Side-chain substitutions in a helical minibinder against a Xenorhabdus integrase domain

The starting design is a 92-residue minibinder that lays its first two helices against the target, a phage integrase SAM-like domain-containing protein from Xenorhabdus. All structures and binding outcomes here are computed predictions, and none comes from an assay.

Target: MLRRAEKISWDELLEEYFRSHMLRPTTKRSYDEVKRGFVNFMGETMLPEEVTHRDVLRWRCYLLGQKKQSVHSWNNKVVHLWAIFNFGIEKRLLPNSQNPFNGVTGKK

Starting design: MSFTERLFILIDYQDELKERYDRIRRRRGSSRRRRRILREIADEFDEAYDVMFRIMDRLSEGDGSDPRAAIEEELDELIRILRRIERKLRRL

This is the structural model for those sequences.
């Protein structure tokens, strides 16, 4: 199976984001924790570019419905992942035309 | 600096404030004044999230018939909220 050299991994995407911004250690930890939670849900082999809006909605349903996480906890995850994907799309590190985390926040 | 980059800076600032808030919250022994200020800060974090989401929604829509002024206004509001949170944290 050929792996395309142009496809960015989660760790590479985060490192590019961290390299481009002067982030505090607490913020880097927040991004890392949120990313790990999503990757654990989606599977270790999924690349960032493969994430769909439907995948994000499935994760929301799991976290709010099954894990009983609060809307505040969910919205915090959305903020961080939205930022990563927006960065990746804007820098053309991701081929996506739209951010899969658009419009997925929950009501308080 | 782009609106997106300004938002990233404010996410960073908010995460730092949240960690300081969580550390202070976990300390034992709390006065009525301290508990009141902590509740005020929690409410202000909720306001900040609401503003962030409005900014994200505006940045995500491609149709803005004058979106720059609205985004600028929301970024200014977010800055004001976060600065208020920090001032209250310094008093604790």
């Amino acid at each position: 199976m050929l792996r395309r050299a142009e496809k960015i991994s989660w760790d590479e995407l985060l490192e590019e984001y961290f390299r481009s911004h002067m982030l505090r250690p607490t913020t880097k930890r927040s991004y890392d924790e949120v990313k790990r939670g999503f990757v654990n849900f989606m599977g270790e082999t999924m690349l960032p570019e493969e994430v769909t809006h439907r995948d994000v909605l499935r994760w929301r349903c799991y976290l709010l419905g099954q894990k009983k996480q609060s809307v505040h906890s969910w919205n915090n995850k959305v903020v961080h992942l939205w930022a990563i994907f927006n960065f990746g799309i804007e820098k053309r590190l991701l081929p996506n035309s739209q951010n899969p985390f658009n419009g997925v926040t929950g009501k308080k | 600096m782009s609106f997106t980059e300004r938002l990233f800076i404010l996410i960073d600032y908010q995460d730092e404030l949240k960690e300081r808030y969580d550390r202070i919250r976990r300390r034992r022994g709390s006065s009525r004044r301290r508990r009141r200020i902590l509740r005020e800060i929690a409410d202000e974090f909720d306001e900040a999230y609401d503003v962030m989401f409005r900014i994200m929604d505006r940045l995500s829509e491609g149709d803005g018939s004058d979106p720059r002024a609205a985004i600028e206004e929301e970024l200014d509001e977010l800055i004001r909220i976060l600065r208020r949170i920090e001032r209250k944290l310094r008093r604790l």

Binder helix 1 runs from target Y17 and H21, past the loop bearing L23 and R24, to T26, T27 and H80. Helix 2 lies along target H72, N75, N76, V79 and W82. Each variant is built on and compared with the template, meaning the best design so far. Substituted residues are always the binder's, and their contact partners are the target's.

The first variant combines D50H and M56R in helix 2. D50 has no steady partner, while M56 rests on target V79 and W82. When these go into the binder, predicted affinity falls sharply. No reliable bound arrangement emerges, so new contacts cannot be read. Placing a charge against a hydrophobic patch is a plausible cause, though D50H may contribute.

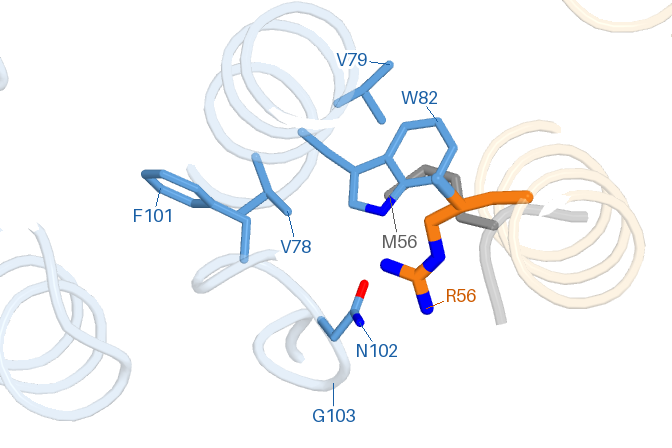
M56R near target V79 and W82, with the old side chain gray, the new one orange and target residues blue. Each close-up shows one of several predicted models, with close polar atoms joined by dashes; the text goes by what most predictions agree on, which may be fewer bonds.

E19K, D50E and F53H come next. E19 touches target T26 and forms a salt bridge with R29, D50 is unengaged, and F53 lies against N75, V79 and T105. Predicted recognition is much poorer, again without a dependable pose. Lysine could repel R29 and histidine offers a less hydrophobic ring, but the effects cannot be separated.

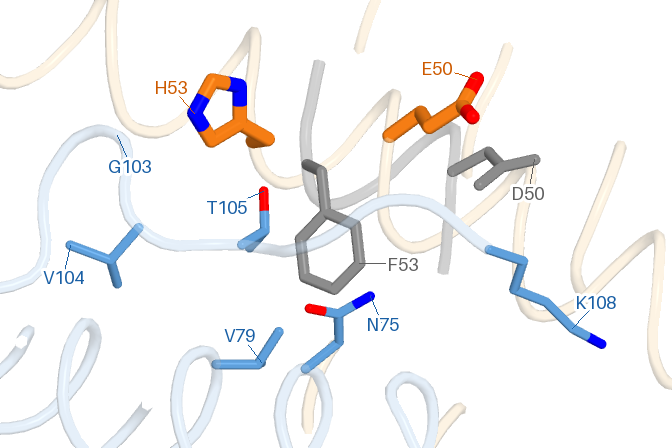
F53H and D50E near target N75, V79, T105 and K108.

Another variant carries D15E, E19Q and L59F. D15 contacts target T27 and hydrogen-bonds to H80, E19 pairs with R29, and L59 leans on W82. It is expected to come out behind the template. Its placement is uncertain, leaving a longer acid, a lost charge and a bulkier hydrophobe as possible causes.

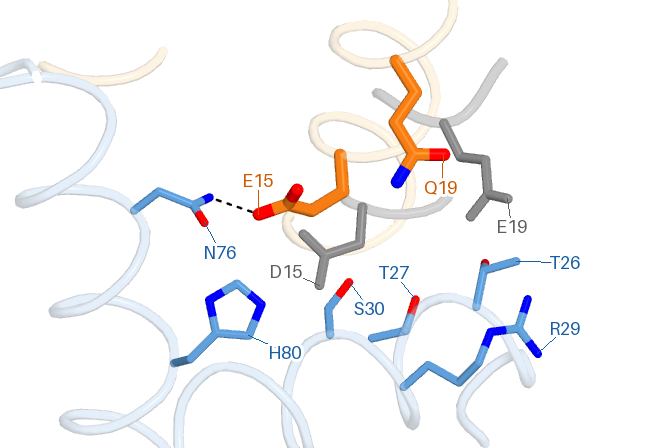
D15E and E19Q near target T26, T27, R29 and H80.

D15E is then paired with Y13F, at a tyrosine that only grazes target R24. Binding probably deteriorates, and the complex is again poorly defined. Since D15E is common to this variant and the previous one, glutamate may be too long for the site between T27 and H80.

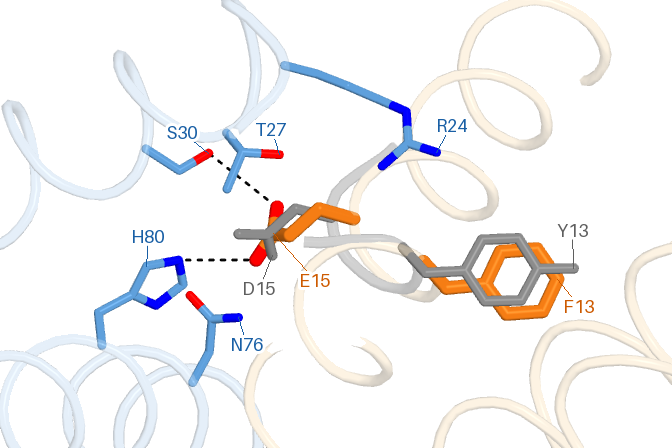
D15E and Y13F near target R24, T27 and H80.

F8V and Y21W both alter helix 1. F8 contacts target Y17, H21, A83 and F87, whereas binder Y21 has no steady partner. On this prediction, the pair makes binding much stronger, and both enter the template. V8 keeps only Y17 and H21, and W21 remains unengaged. Binder I11 gains contact with H80, while E5 loses its hydrogen bond to H21. The smaller valine may let the helix seat better, although tryptophan could also help indirectly.

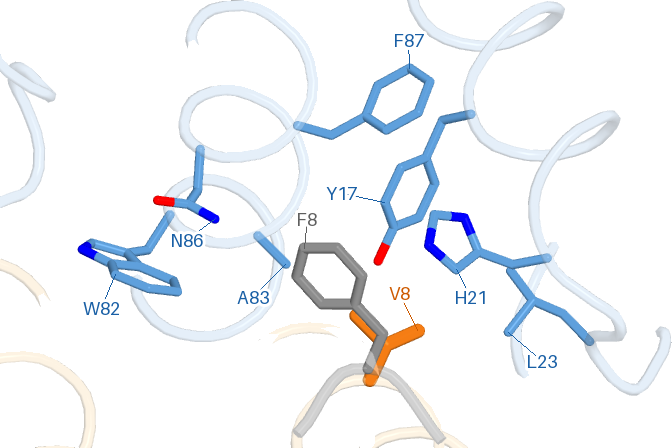
F8V near target Y17, H21, A83 and F87.

L7F and E16H follow. In this template, L7 only brushes target W82 and E16 lies against R24. With both substitutions, modelled affinity rises, and they are carried forward. F7 now packs against W82, H16 stays on R24, and binder M56 gains contact with V79. Fuller coverage of the tryptophan by an aromatic ring is a reasonable explanation, but it is not isolated from E16H.

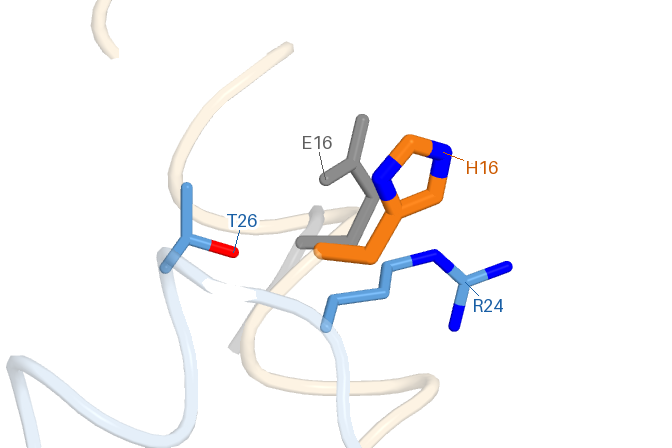
E16H near target R24 and T26.

The next variant has D12E and L59K. D12 sits against target L23, R24 and T27, with a salt bridge to R24 and hydrogen bonds to the R24 backbone and T27. L59 touches W82. Computed recognition is poorer. E12 keeps the hydrogen bonds but loses the salt bridge, and binder D15, H16 and E19 lose packing contacts. K59 still reaches W82. The extra methylene at position 12 may displace the neighboring stretch of helix.

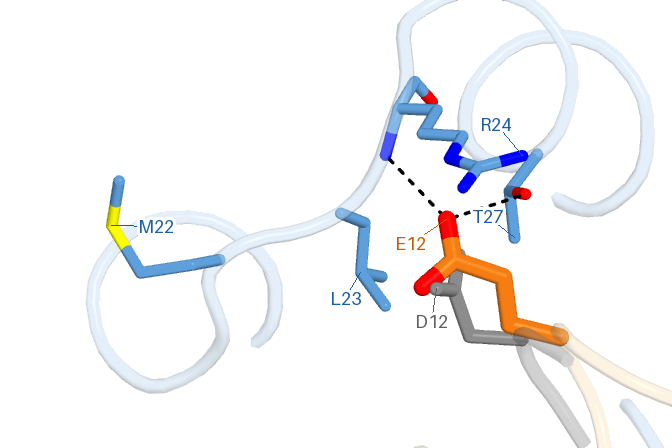
D12E near target L23, R24 and T27.

D12E is also tested with K18V and Y49F. Binder K18 hydrogen-bonds to target H72, and Y49 covers H72, N76 and V79 while hydrogen-bonding to N76. This variant is predicted to fall far behind the template. E12 retains only T27, V18 scarcely reaches H72, and F49 adds N75 but cannot make the hydrogen bond. Binder T4, F7 and V8 also lose contacts, which suggests that helix 1 shifts despite new hydrogen bonds from D15.

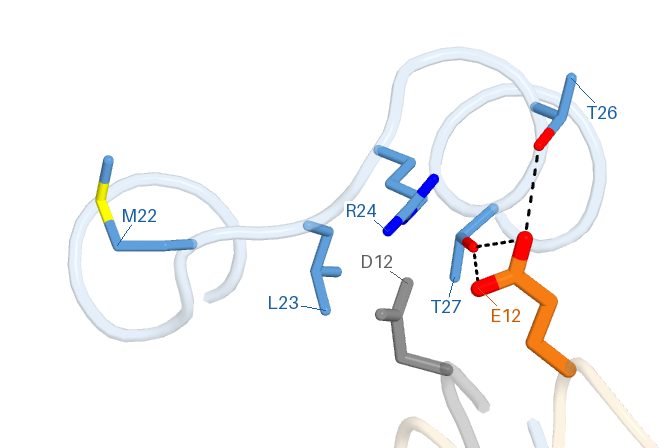
D12E near target L23, R24, T26 and T27.

D12W and F53S replace the aspartate at the target's R24 loop and the ring over N75, V79 and T105. Binding is expected to deteriorate. W12 touches R24 and hydrogen-bonds to T27, but the salt bridge and the bond to the R24 backbone disappear. S53 hydrogen-bonds to T105 and gives up N75 and V79. Either the lost charge or the lost hydrophobic cover could be responsible.

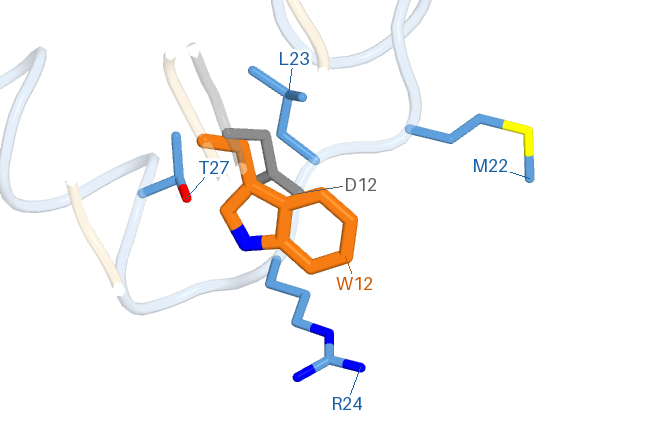
D12W near target L23, R24 and T27.

I11R, H16A and Y49H change residues resting, respectively, on target V79 and H80, on R24, and on H72, N76 and V79. The prediction is much weaker binding. R11 forms hydrogen bonds to N76 and H80, and A16 still touches R24, but H49 makes only glancing contacts and binder D12 loses its bond to the R24 backbone. The new polar bonds apparently do not make up for reduced hydrophobic packing around V79.

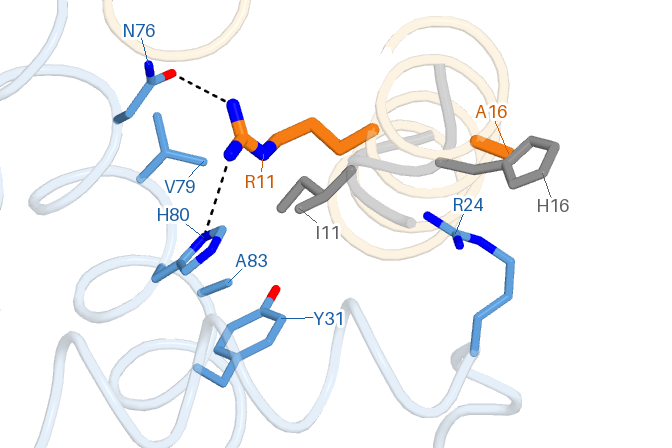
I11R and H16A near target R24, N76, V79 and H80.

V8L, Y49F and F53Y are conservative changes to the residue on target Y17 and H21 and the two rings beside V79. When they are introduced, computed affinity falls. L8 additionally reaches A83, F49 loses V79 and the N76 hydrogen bond, and Y53 keeps its predecessor's partners. Binder T4 loses its hydrogen bond to E90. Added bulk at position 8 may lift that end of the helix, though the other changes could matter.

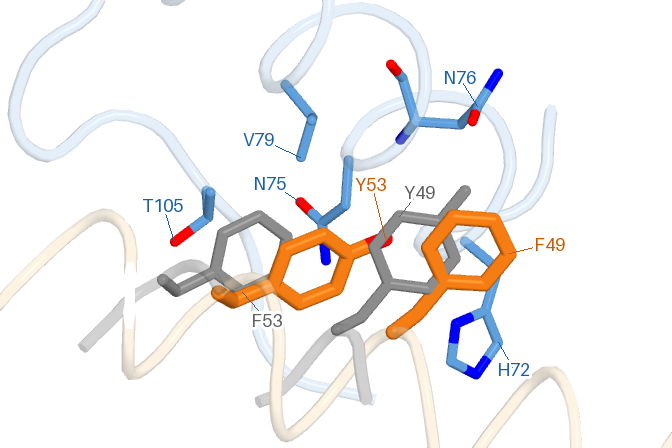
F53Y and Y49F near target N75, N76, V79 and T105.

Y49F next accompanies Y13W and D15S. Y13 is marginal to target R24, D15 engages T27 and H80, and Y49 hydrogen-bonds to N76. Predicted recognition is about the same, so the template stands. W13 remains marginal, S15 keeps both partners and adds a hydrogen bond to S30, and F49 covers H72, N75, N76 and V79. Neither the charge at position 15 nor the hydroxyl at 49 appears essential.

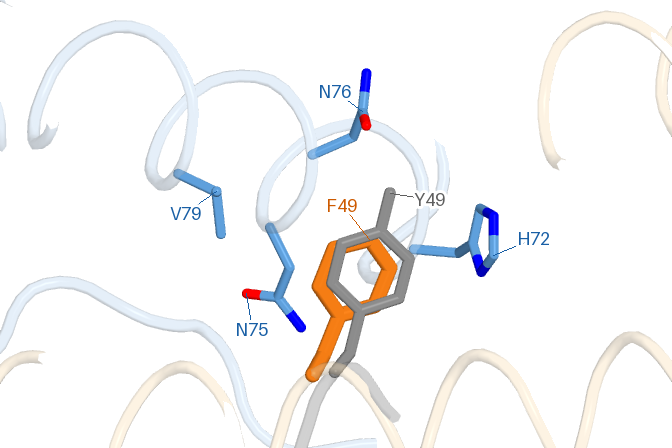
Y49F near target H72, N75, N76 and V79.

Another variant joins Y49F, at that same site, to T4S and D22S. T4 hydrogen-bonds to target N86 and E90 and packs against E90, while D22 has no steady partner. It is expected to come out ahead and becomes the template. S4 preserves both hydrogen bonds without the packing, S22 is unengaged, and F49 again adds N75. Given the mixed results with Y49F, the gain may depend on the serines, and the contacts do not clearly explain it.

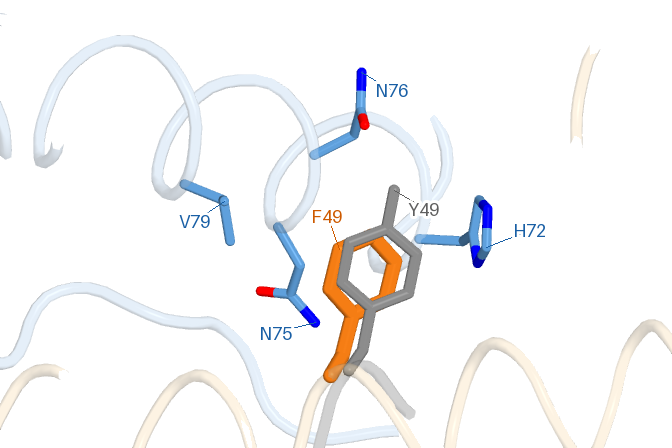
Y49F beside target H72, N75, N76 and V79.

F7R and M56F alter two residues that lie on target W82, with M56 also touching V79. Binding probably deteriorates greatly. Both replacements keep those partners, but binder F49 loses N75 and V79, and K18 loses its hydrogen bond to H72. A rigid ring in place of flexible methionine may push helix 2 out of position, and arginine may suit this hydrophobic patch poorly.

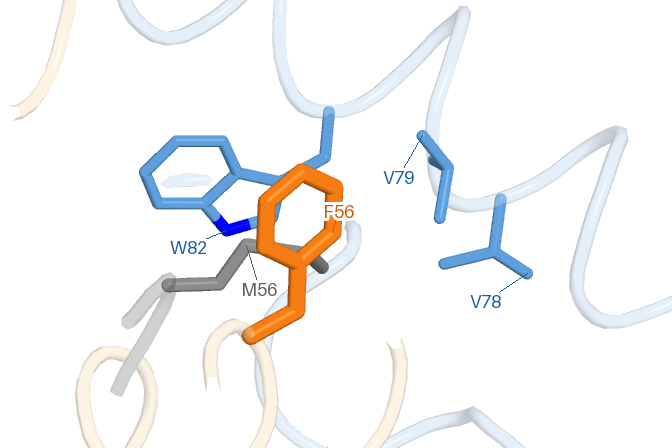
M56F near target V78, V79 and W82.

V8I and D12E each add one carbon, to the valine on target Y17 and H21 and to the aspartate at R24 and T27. On this prediction, binding is weaker. I8 has the same partners. E12 keeps the salt bridge this time but loses T27, as does binder D15. Every D12E variant gives up some part of this network, which suggests that length matters as well as charge.

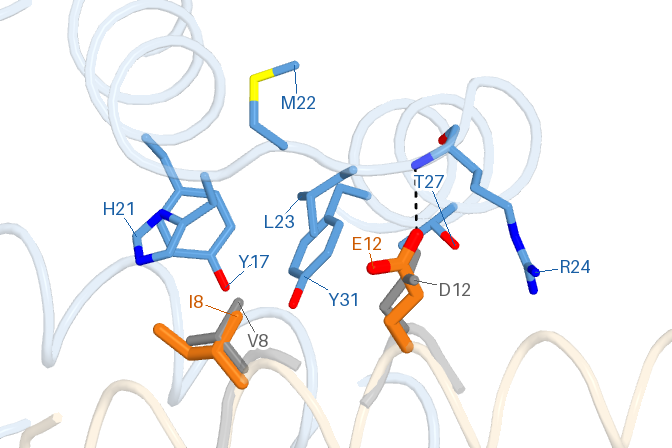
D12E and V8I near target Y17, H21, R24 and T27.

K18D is combined with I79R in binder helix 3. K18 hydrogen-bonds to target H72 and N76, and I79 has no steady partner. Modelled affinity holds, and neither substitution is retained. D18 bonds only to H72, and R79 stays unengaged. Binder W21 and F45 gain contact with H72 as D46 loses its bond there, so gains and losses may cancel.

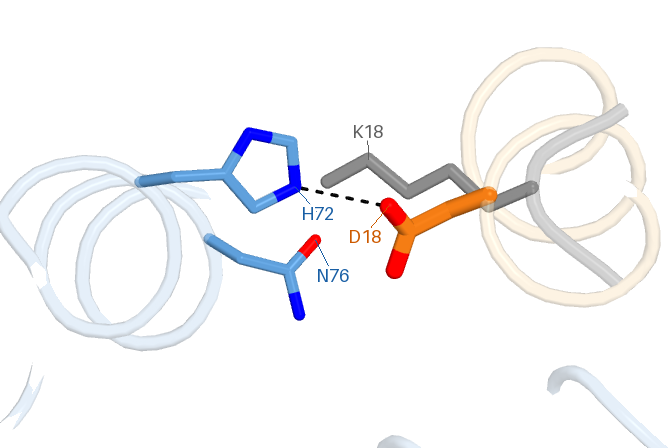
K18D near target H72 and N76.

K18D also appears with D15S and E19D. Here D15 engages target T27 and H80, and E19 touches and hydrogen-bonds to T26. Recognition is predicted to remain intact, leaving the template unchanged. S15 again adds S30, D18 keeps H72, and the shorter D19 nearly loses T26. This polar edge seems to accept several hydrogen-bonding arrangements.

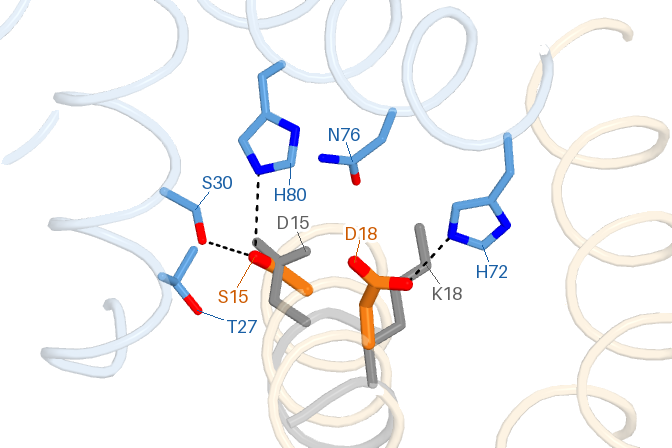
D15S and K18D near target T27, S30, H72, N76 and H80.

The best design overall carries T4S, L7F, F8V, E16H, Y21W, D22S and Y49F. It is predicted to bind far better than the starting design, with a confidently modelled interface.

Final design: MSFSERFVILIDYQDHLKERWSRIRRRRGSSRRRRRILREIADEFDEAFDVMFRIMDRLSEGDGSDPRAAIEEELDELIRILRRIERKLRRL

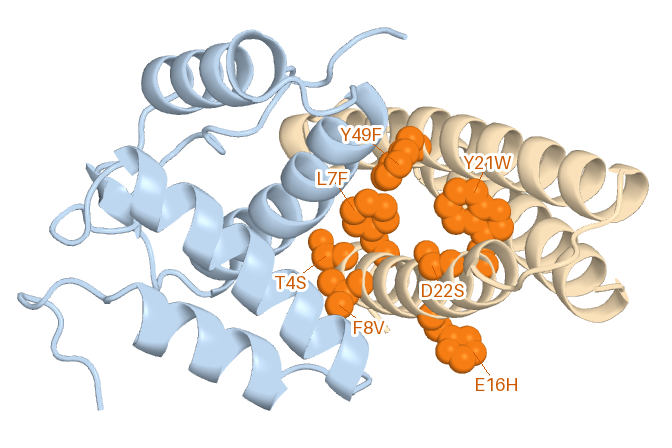
The final complex, with the target pale blue, the binder pale orange and side chains that differ from the start as orange spheres.

The predictions favor a hydrophobic center over target V79 and W82, supplied by binder F7, I11, F49, M52, F53, M56 and L59. They favor compact valine at position 8 against target Y17 and H21, and aspartate at 12 to engage R24 and T27 together. A short polar residue, aspartate or serine, suits position 15 beside target H80, and a small hydroxyl at 4 reaches N86 and E90. Binder positions 18 and 19 tolerate some polar alternatives.

Because every variant combines substitutions, these preferences remain inferences. The predictions argue against charged or more polar replacements in the hydrophobic center, larger residues at 8, phenylalanine at 56, tryptophan at 12 and glutamate at either 12 or 15.